Student: The target is a PAS domain-containing protein from Sphingobacteriaceae: MSDEKRNTDDHVVSKDIELLKKAMDASISGIIITDNNQPDNPIIYCNAAFEQIAGYSRAEIIGHNCRFLQKDDRNQPARAQLRQDIAAGKNSVIEIRNYRKDGTLFWNELNVSPIRNNSGGVDYFIGVRMT

The starting binder is a nanobody, numbered sequentially along its chain: EVQLLESGGGLVQPGGSLRLSCAASGRTLSFYAMAWFRQAPGKERELVSEIYYNGRPFYADSVKGRFTISRDNSKNTLYLQMNSLKPEDTAVYYCNAESNGAGNASDYWGQGTLVTVSS

Co-folded model of the target and the binder:
């Protein structure tokens, strides 16, 4: 491969990535991605809609497991279902009580889906708030 | 397997301080979100404080500014420094280690340590 072709391919890939980020930020649904290859499956991406719904900045969100949105409300049945589905690497559709940074309750109807590598292992999960 | 053993509870006067410890064996704590919960008589167990993989803490509003969670990975131990204790802080305090991912979901609890704040 010539250096010119490789440089052109890198530029095209960078534009595609930028478009995808803009498309995610255009969504009215909150979107997160977690990294299952890191301990405790932390959030590595959130879109603008998620920041607006949760009331946290991106810097406050990245690096946390999603459970922080439940604050001290840890005795709801949806938590157990989500944990079980995530542990099994399955798609999960649940409705769970979450709390904004200011403490106000919101119901989060969440669709969580695994993103698999070529070997069938789970690398990531995507969580989409359903409206 | 992970085993969690809390210590450092006891009787203390209002305004006093205690430091709770949670020693872990079996695996390093760096793979888990670590938390302190408490349960007062007749009440549900409630979250007190949590520390995530990246070191960020969370505190329940009732303890914020008075309690400090920390972790010493070299000793595989979680701590809770409790200052300005109030009678309302009287409870059994539990250590929790949680992981929530495919292939390694887990939820471990210690046996608890009693904290009594009374004059």
């Amino acid at each position: 491969m010539s250096d010119e072709k490789r440089n052109t391919d890198d530029h095209v890939v960078s534009k595609d990535i930028e478009l995808l980020k803009k498309a995610m930020d255009a969504s009215i649904s909150g979107i997160i991605i977690t990294d299952n290859n890191q301990p405790d499956n932390p959030i590595i991406y959130c879109n603008a809609a998620f920041e607006q719904i949760a009331g946290y900045s991106r810097a406050e969100i990245i690096g946390h497991n999603c459970r922080f949105l439940q604050k001290d409300d840890r005795n709801q049945p949806a938590r157990a279902q989500l944990r079980q589905d995530i542990a099994a690497g399955k798609n999960s559709v649940i409705e769970i009580r979450n709390y904004r940074k200011d403490g106000t309750l919101f119901w989060n109807e969440l669709n969580v889906s695994p993103i698999r590598n070529n070997s069938g292992g789970v690398d990531y999960f995507i969580g989409v708030r359903m409206t | 397997e992970v085993q969690l053993l809390e210590s450092g509870g006891g009787l203390v006067q209002p305004g006093g301080s205690l430091r709770l410890s949670c020693a872990a064996s079996g695996r390093t704590l760096s793979f888990y979100a670590m938390a302190w919960f408490r349960q007062a008589p007749g009440k549900e167990r409630e979250l007190v404080s949590e520390i995530y993989y990246n070191g960020r803490p969370f505190y329940a509003d009732s303890v914020k500014g008075r309690f400090t969670i920390s972790r010493d990975n070299s000793k595989n131990t979680l701590y809770l420094q409790m200052n300005s204790l109030k009678p309302e802080d009287t409870a059994v305090y539990y250590c929790n280690a949680e992981s929530n991912g495919a292939g390694n979901a887990s939820d471990y609890w210690g046996q608890g340590t009693l904290v009594t704040v009374s004059s």

Every structure and outcome here is predicted, with no measurements involved.

Should I expect Y to Q at position 52 and S to P at position 99 of the binder to change binding?

Tutor: Yes, for the worse, by prediction. Binder Y52 in CDR2 rests against target H64 and F68, while S99 in CDR3 only grazes the target. The mutant cannot be placed reliably, and neither mutation can be blamed alone. The starting design remains our reference.

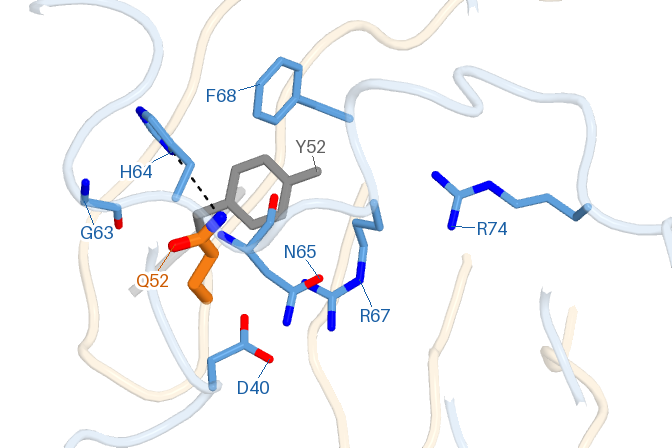
Y to Q at position 52, old side chain gray and new orange, with target residues including H64 and F68 in blue. Each close-up shows one of several predicted models, with close polar atoms joined by dashes; the text goes by what most predictions agree on, which may be fewer bonds.

Student: Is F to Y at position 31, with E to R at position 98, predicted to improve on the reference?

Tutor: No, it is a large step backward. Binder F31 in CDR1 touches target P39, and E98 in CDR3 forms salt bridges with target R67, R79 and R83. No dependable pose emerges, plausibly because those arginines repel another positive charge.

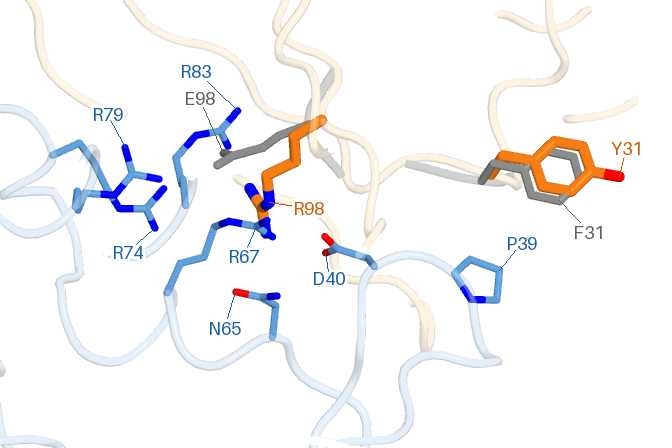
E to R at position 98 and F to Y at position 31, overlaid on the reference pose near target P39, R67, R79 and R83.

Student: Weaker or stronger: E to D at position 98 with G to A at position 101?

Tutor: Stronger, as modelled, so this becomes the reference. The shorter acid still pairs with target R67 and R83 but loses R79, while binder A101, like the glycine, hardly meets the target. Contacts shift elsewhere too, without clearly explaining the gain.

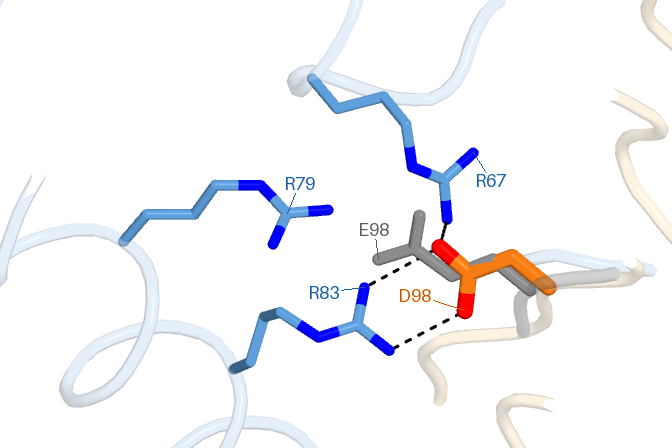
E to D at position 98, beside target R67, R79 and R83.

Student: What happens with Y to L at position 52 and N to L at position 100?

Tutor: Predicted binding increases, and both are kept. Binder L52 retains target H64 but gives up F68. In CDR3, L100 loses a side-chain hydrogen bond to target R83 but still lies against R83 and I86, and its backbone bonds to target N41 and N65 as well as D40. Leucine may suit this partly nonpolar patch, though either mutation could be responsible.

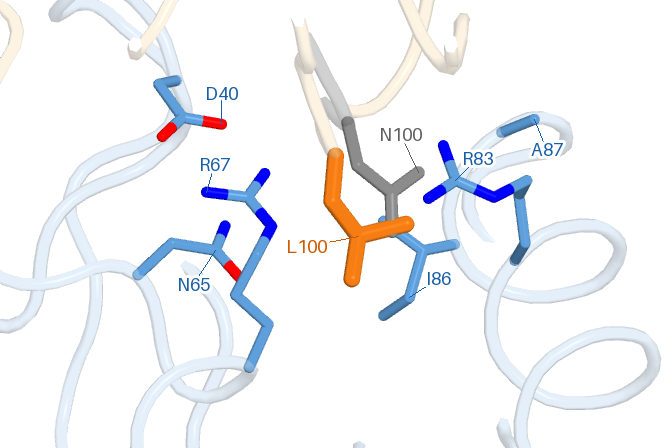
N to L at position 100, among target D40, N65, R83 and I86.

Student: Predict the effect of E to Y at position 50 on complex formation.

Tutor: It is predicted to be strongly disfavoured. Binder E50 in CDR2 only brushes target H64 and R67, yet the mutant has no trustworthy placement. A bulky ring may crowd the interface, or the lost charge may matter.

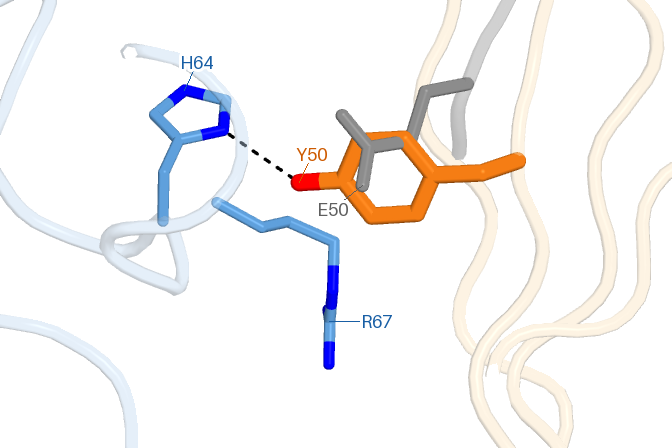
E to Y at position 50, near target H64 and R67.

Student: How does F to G at position 58 change affinity?

Tutor: It is expected to lower it sharply. Binder F58 in CDR2 has no consistent target contact in the reference, and the mutant's pose is uncertain, so contacts do not explain this. Glycine might loosen the binder's own structure.

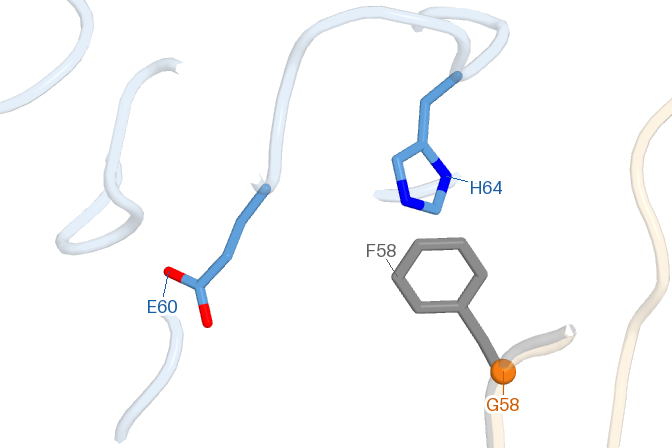
F to G at position 58, overlaid on the reference pose near target E60 and H64.

Student: Should I expect Y to W at position 53 and A to V at position 102 to leave binding intact?

Tutor: Yes, predicted binding is about the same, so the reference stays. In CDR2, W53 trades tyrosine's hydrogen bond to target Q38 for one to the P39 backbone. In CDR3, V102 keeps alanine's contacts with target N36, V122 and F125, suggesting room for a slightly larger nonpolar group.

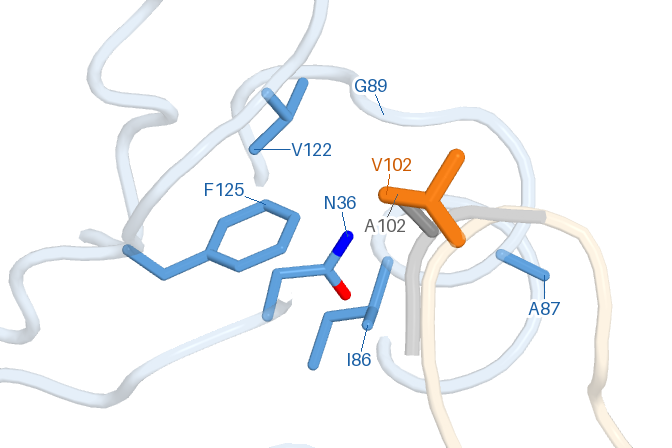
A to V at position 102, beside target N36, V122 and F125.

Student: Is A to V at position 33, with A to E at position 105, a predicted improvement?

Tutor: No, a major setback. Binder A33 in CDR1 skims target D40 and R67, and A105 in CDR3 sits against target A87. The mutant finds no convincing pose. Either site may need a small side chain.

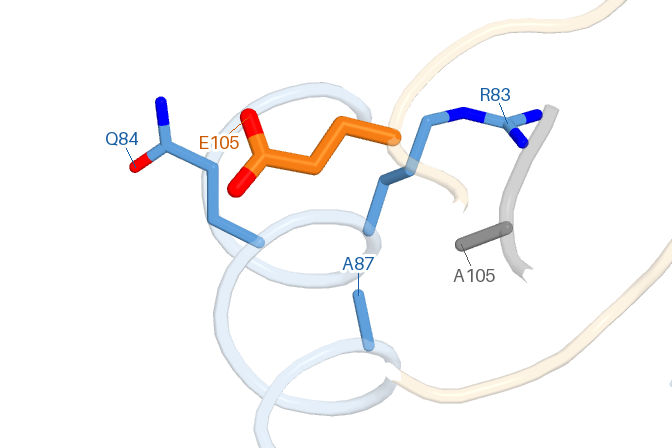
A to E at position 105, overlaid on the reference pose near target R83, Q84 and A87.

Student: Weaker or stronger: L to Q at position 52 with D to G at position 98?

Tutor: Far weaker, by prediction. Binder L52 contacts target H64, and binder D98 pairs with target R67 and R83. The mutant's arrangement is unresolved. Losing the acid is a plausible cause, although both mutants carrying Q52 fare badly.

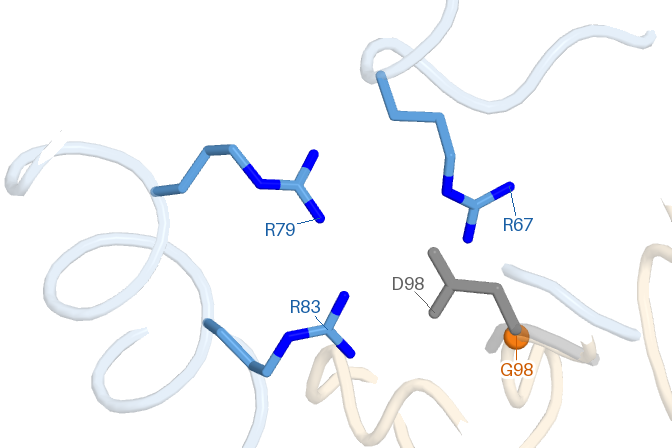
D to G at position 98, overlaid on the reference pose near target R67, R79 and R83.

Student: What happens with S to G at position 30 and L to F at position 100?

Tutor: Computed binding decreases. Binder position 30 in CDR1 grazes target P39 either way. Binder F100 reaches target R79 and L82 but loses leucine's contact with I86 and backbone bond to N65, so the ring may fit less well.

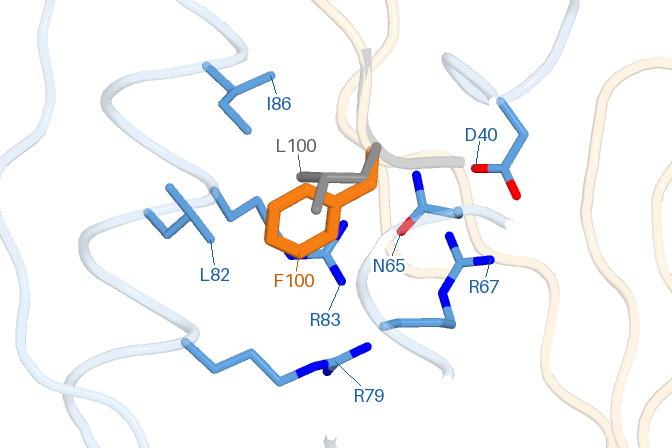
L to F at position 100, among target N65, R79, L82, R83 and I86.

Student: Predict the effect of D to E at position 107 on complex formation.

Tutor: It is predicted to be favoured, making this the reference. Binder D107 in CDR3 forms a salt bridge with target R79 alone, whereas E107 engages both R79 and R83. The extra methylene probably supplies the reach.

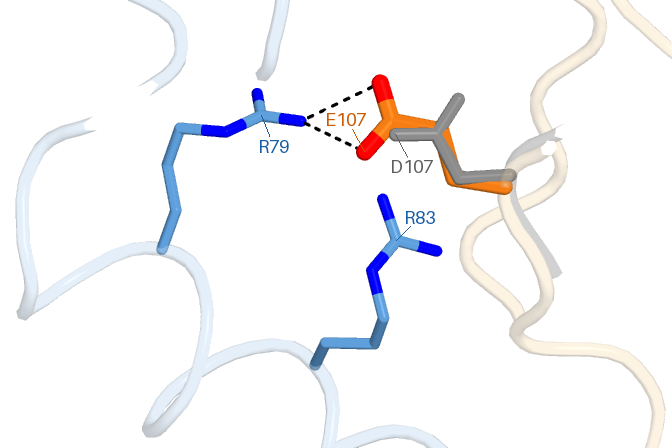
D to E at position 107, beside target R79 and R83.

Student: How do S to A at position 30 and L to Y at position 52 change affinity?

Tutor: They are expected to lower it. Binder position 30 remains peripheral. Binder Y52 touches target N65 in addition to H64, but binder E107 loses its bridge to target R83. The larger ring may shift the fit, though its effect is not isolated.

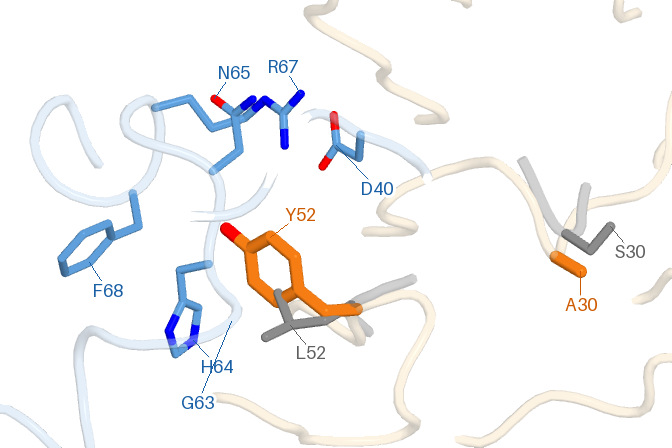
L to Y at position 52 and S to A at position 30, with target D40, H64, N65 and F68.

Student: Should I expect L to Q at position 100 to change binding?

Tutor: Yes, modelled binding worsens. Binder Q100 keeps the backbone bonds to target D40, N41 and N65, but no longer nestles against N65 and I86. This lone mutation suggests that leucine's nonpolar side chain itself matters.

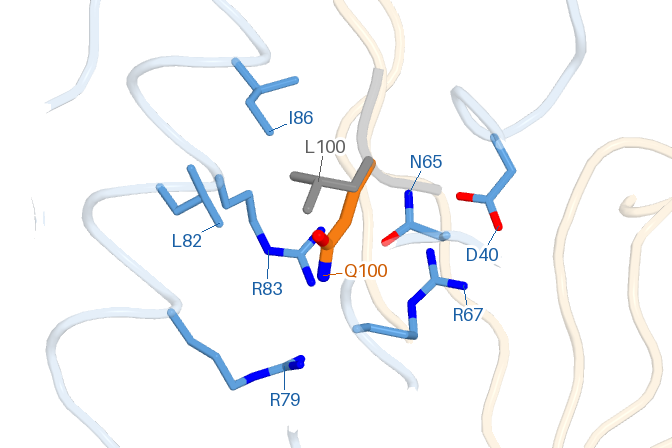
L to Q at position 100, among target D40, N65, R83 and I86.

Student: Is F to G at position 31, with Y to W at position 53, predicted to beat the reference?

Tutor: Yes, and both carry forward. Binder position 31 only skirts target P39 and D40, before and after. Binder W53 again bonds to the target's P39 backbone instead of Q38. Elsewhere, binder D98 gains target R79, and binder L100 gains target L82. Tryptophan brings no net gain alongside V102, so the benefit may come from G31 or the combination.

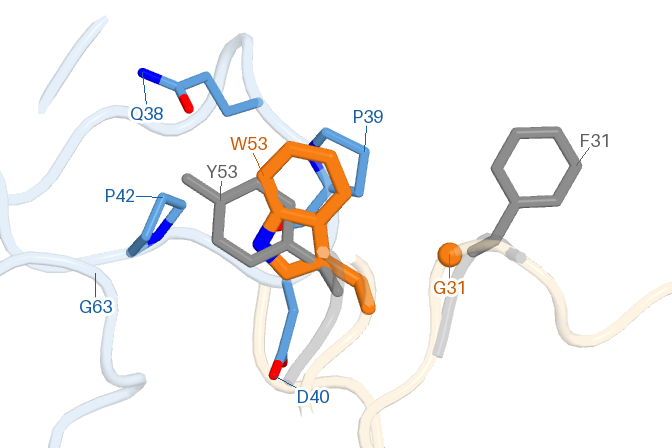
Y to W at position 53 and F to G at position 31, near target Q38, P39 and D40.

Student: Weaker or stronger: F to Y at position 58?

Tutor: Neither, as predicted, so the reference stands. Binder F58 now leans on target H64, and tyrosine keeps that contact while adding a hydrogen bond. That bond may merely replace one with water.

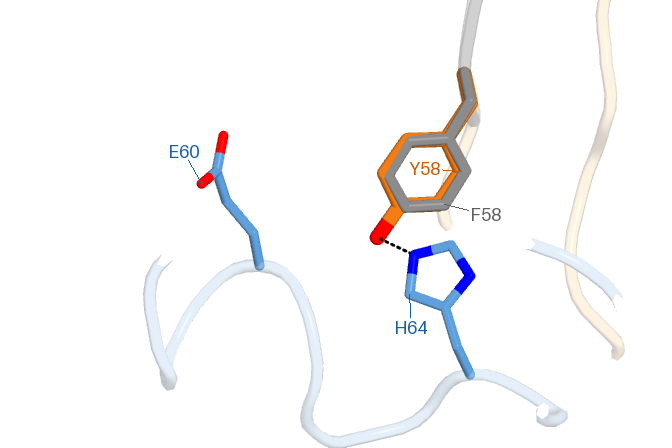
F to Y at position 58, beside target E60 and H64.

Student: Which design is best overall?

Tutor: The current reference, predicted to be far better than the start, carries G31, L52, W53, D98, L100, A101 and E107: EVQLLESGGGLVQPGGSLRLSCAASGRTLSGYAMAWFRQAPGKERELVSEILWNGRPFYADSVKGRFTISRDNSKNTLYLQMNSLKPEDTAVYYCNADSLAAGNASEYWGQGTLVTVSS

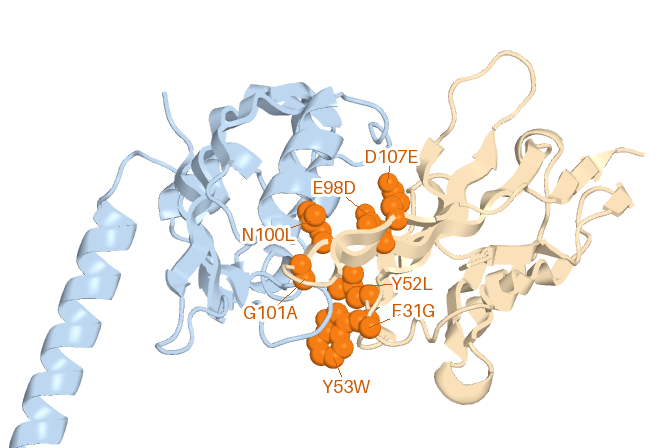
The final complex, with the target pale blue, the binder pale orange and side chains that differ from the start as orange spheres.

Student: What does this target want from a binder?

Tutor: The predictions favour an interface led by CDR3, with acids at binder positions 98 and 107 facing the target's cluster of R67, R79 and R83. They prefer leucine at binder position 100, its side chain against target L82, R83 and I86 and its backbone bonded to D40, N41 and N65. Small nonpolar residues at binder positions 102 and 105 cover target V122, F125 and A87.

In CDR2, they favour keeping E50 and an aromatic ring at position 58, near target H64. Binder L52 and W53 also appear suitable, though each gains only in a paired mutation.

They argue against tyrosine at binder position 50, glycine at 58 and glutamine at 100. Paired mutations also caution against removing or reversing the charge at 98, and against glutamine at 52, phenylalanine at 100 or larger side chains at 33 and 105.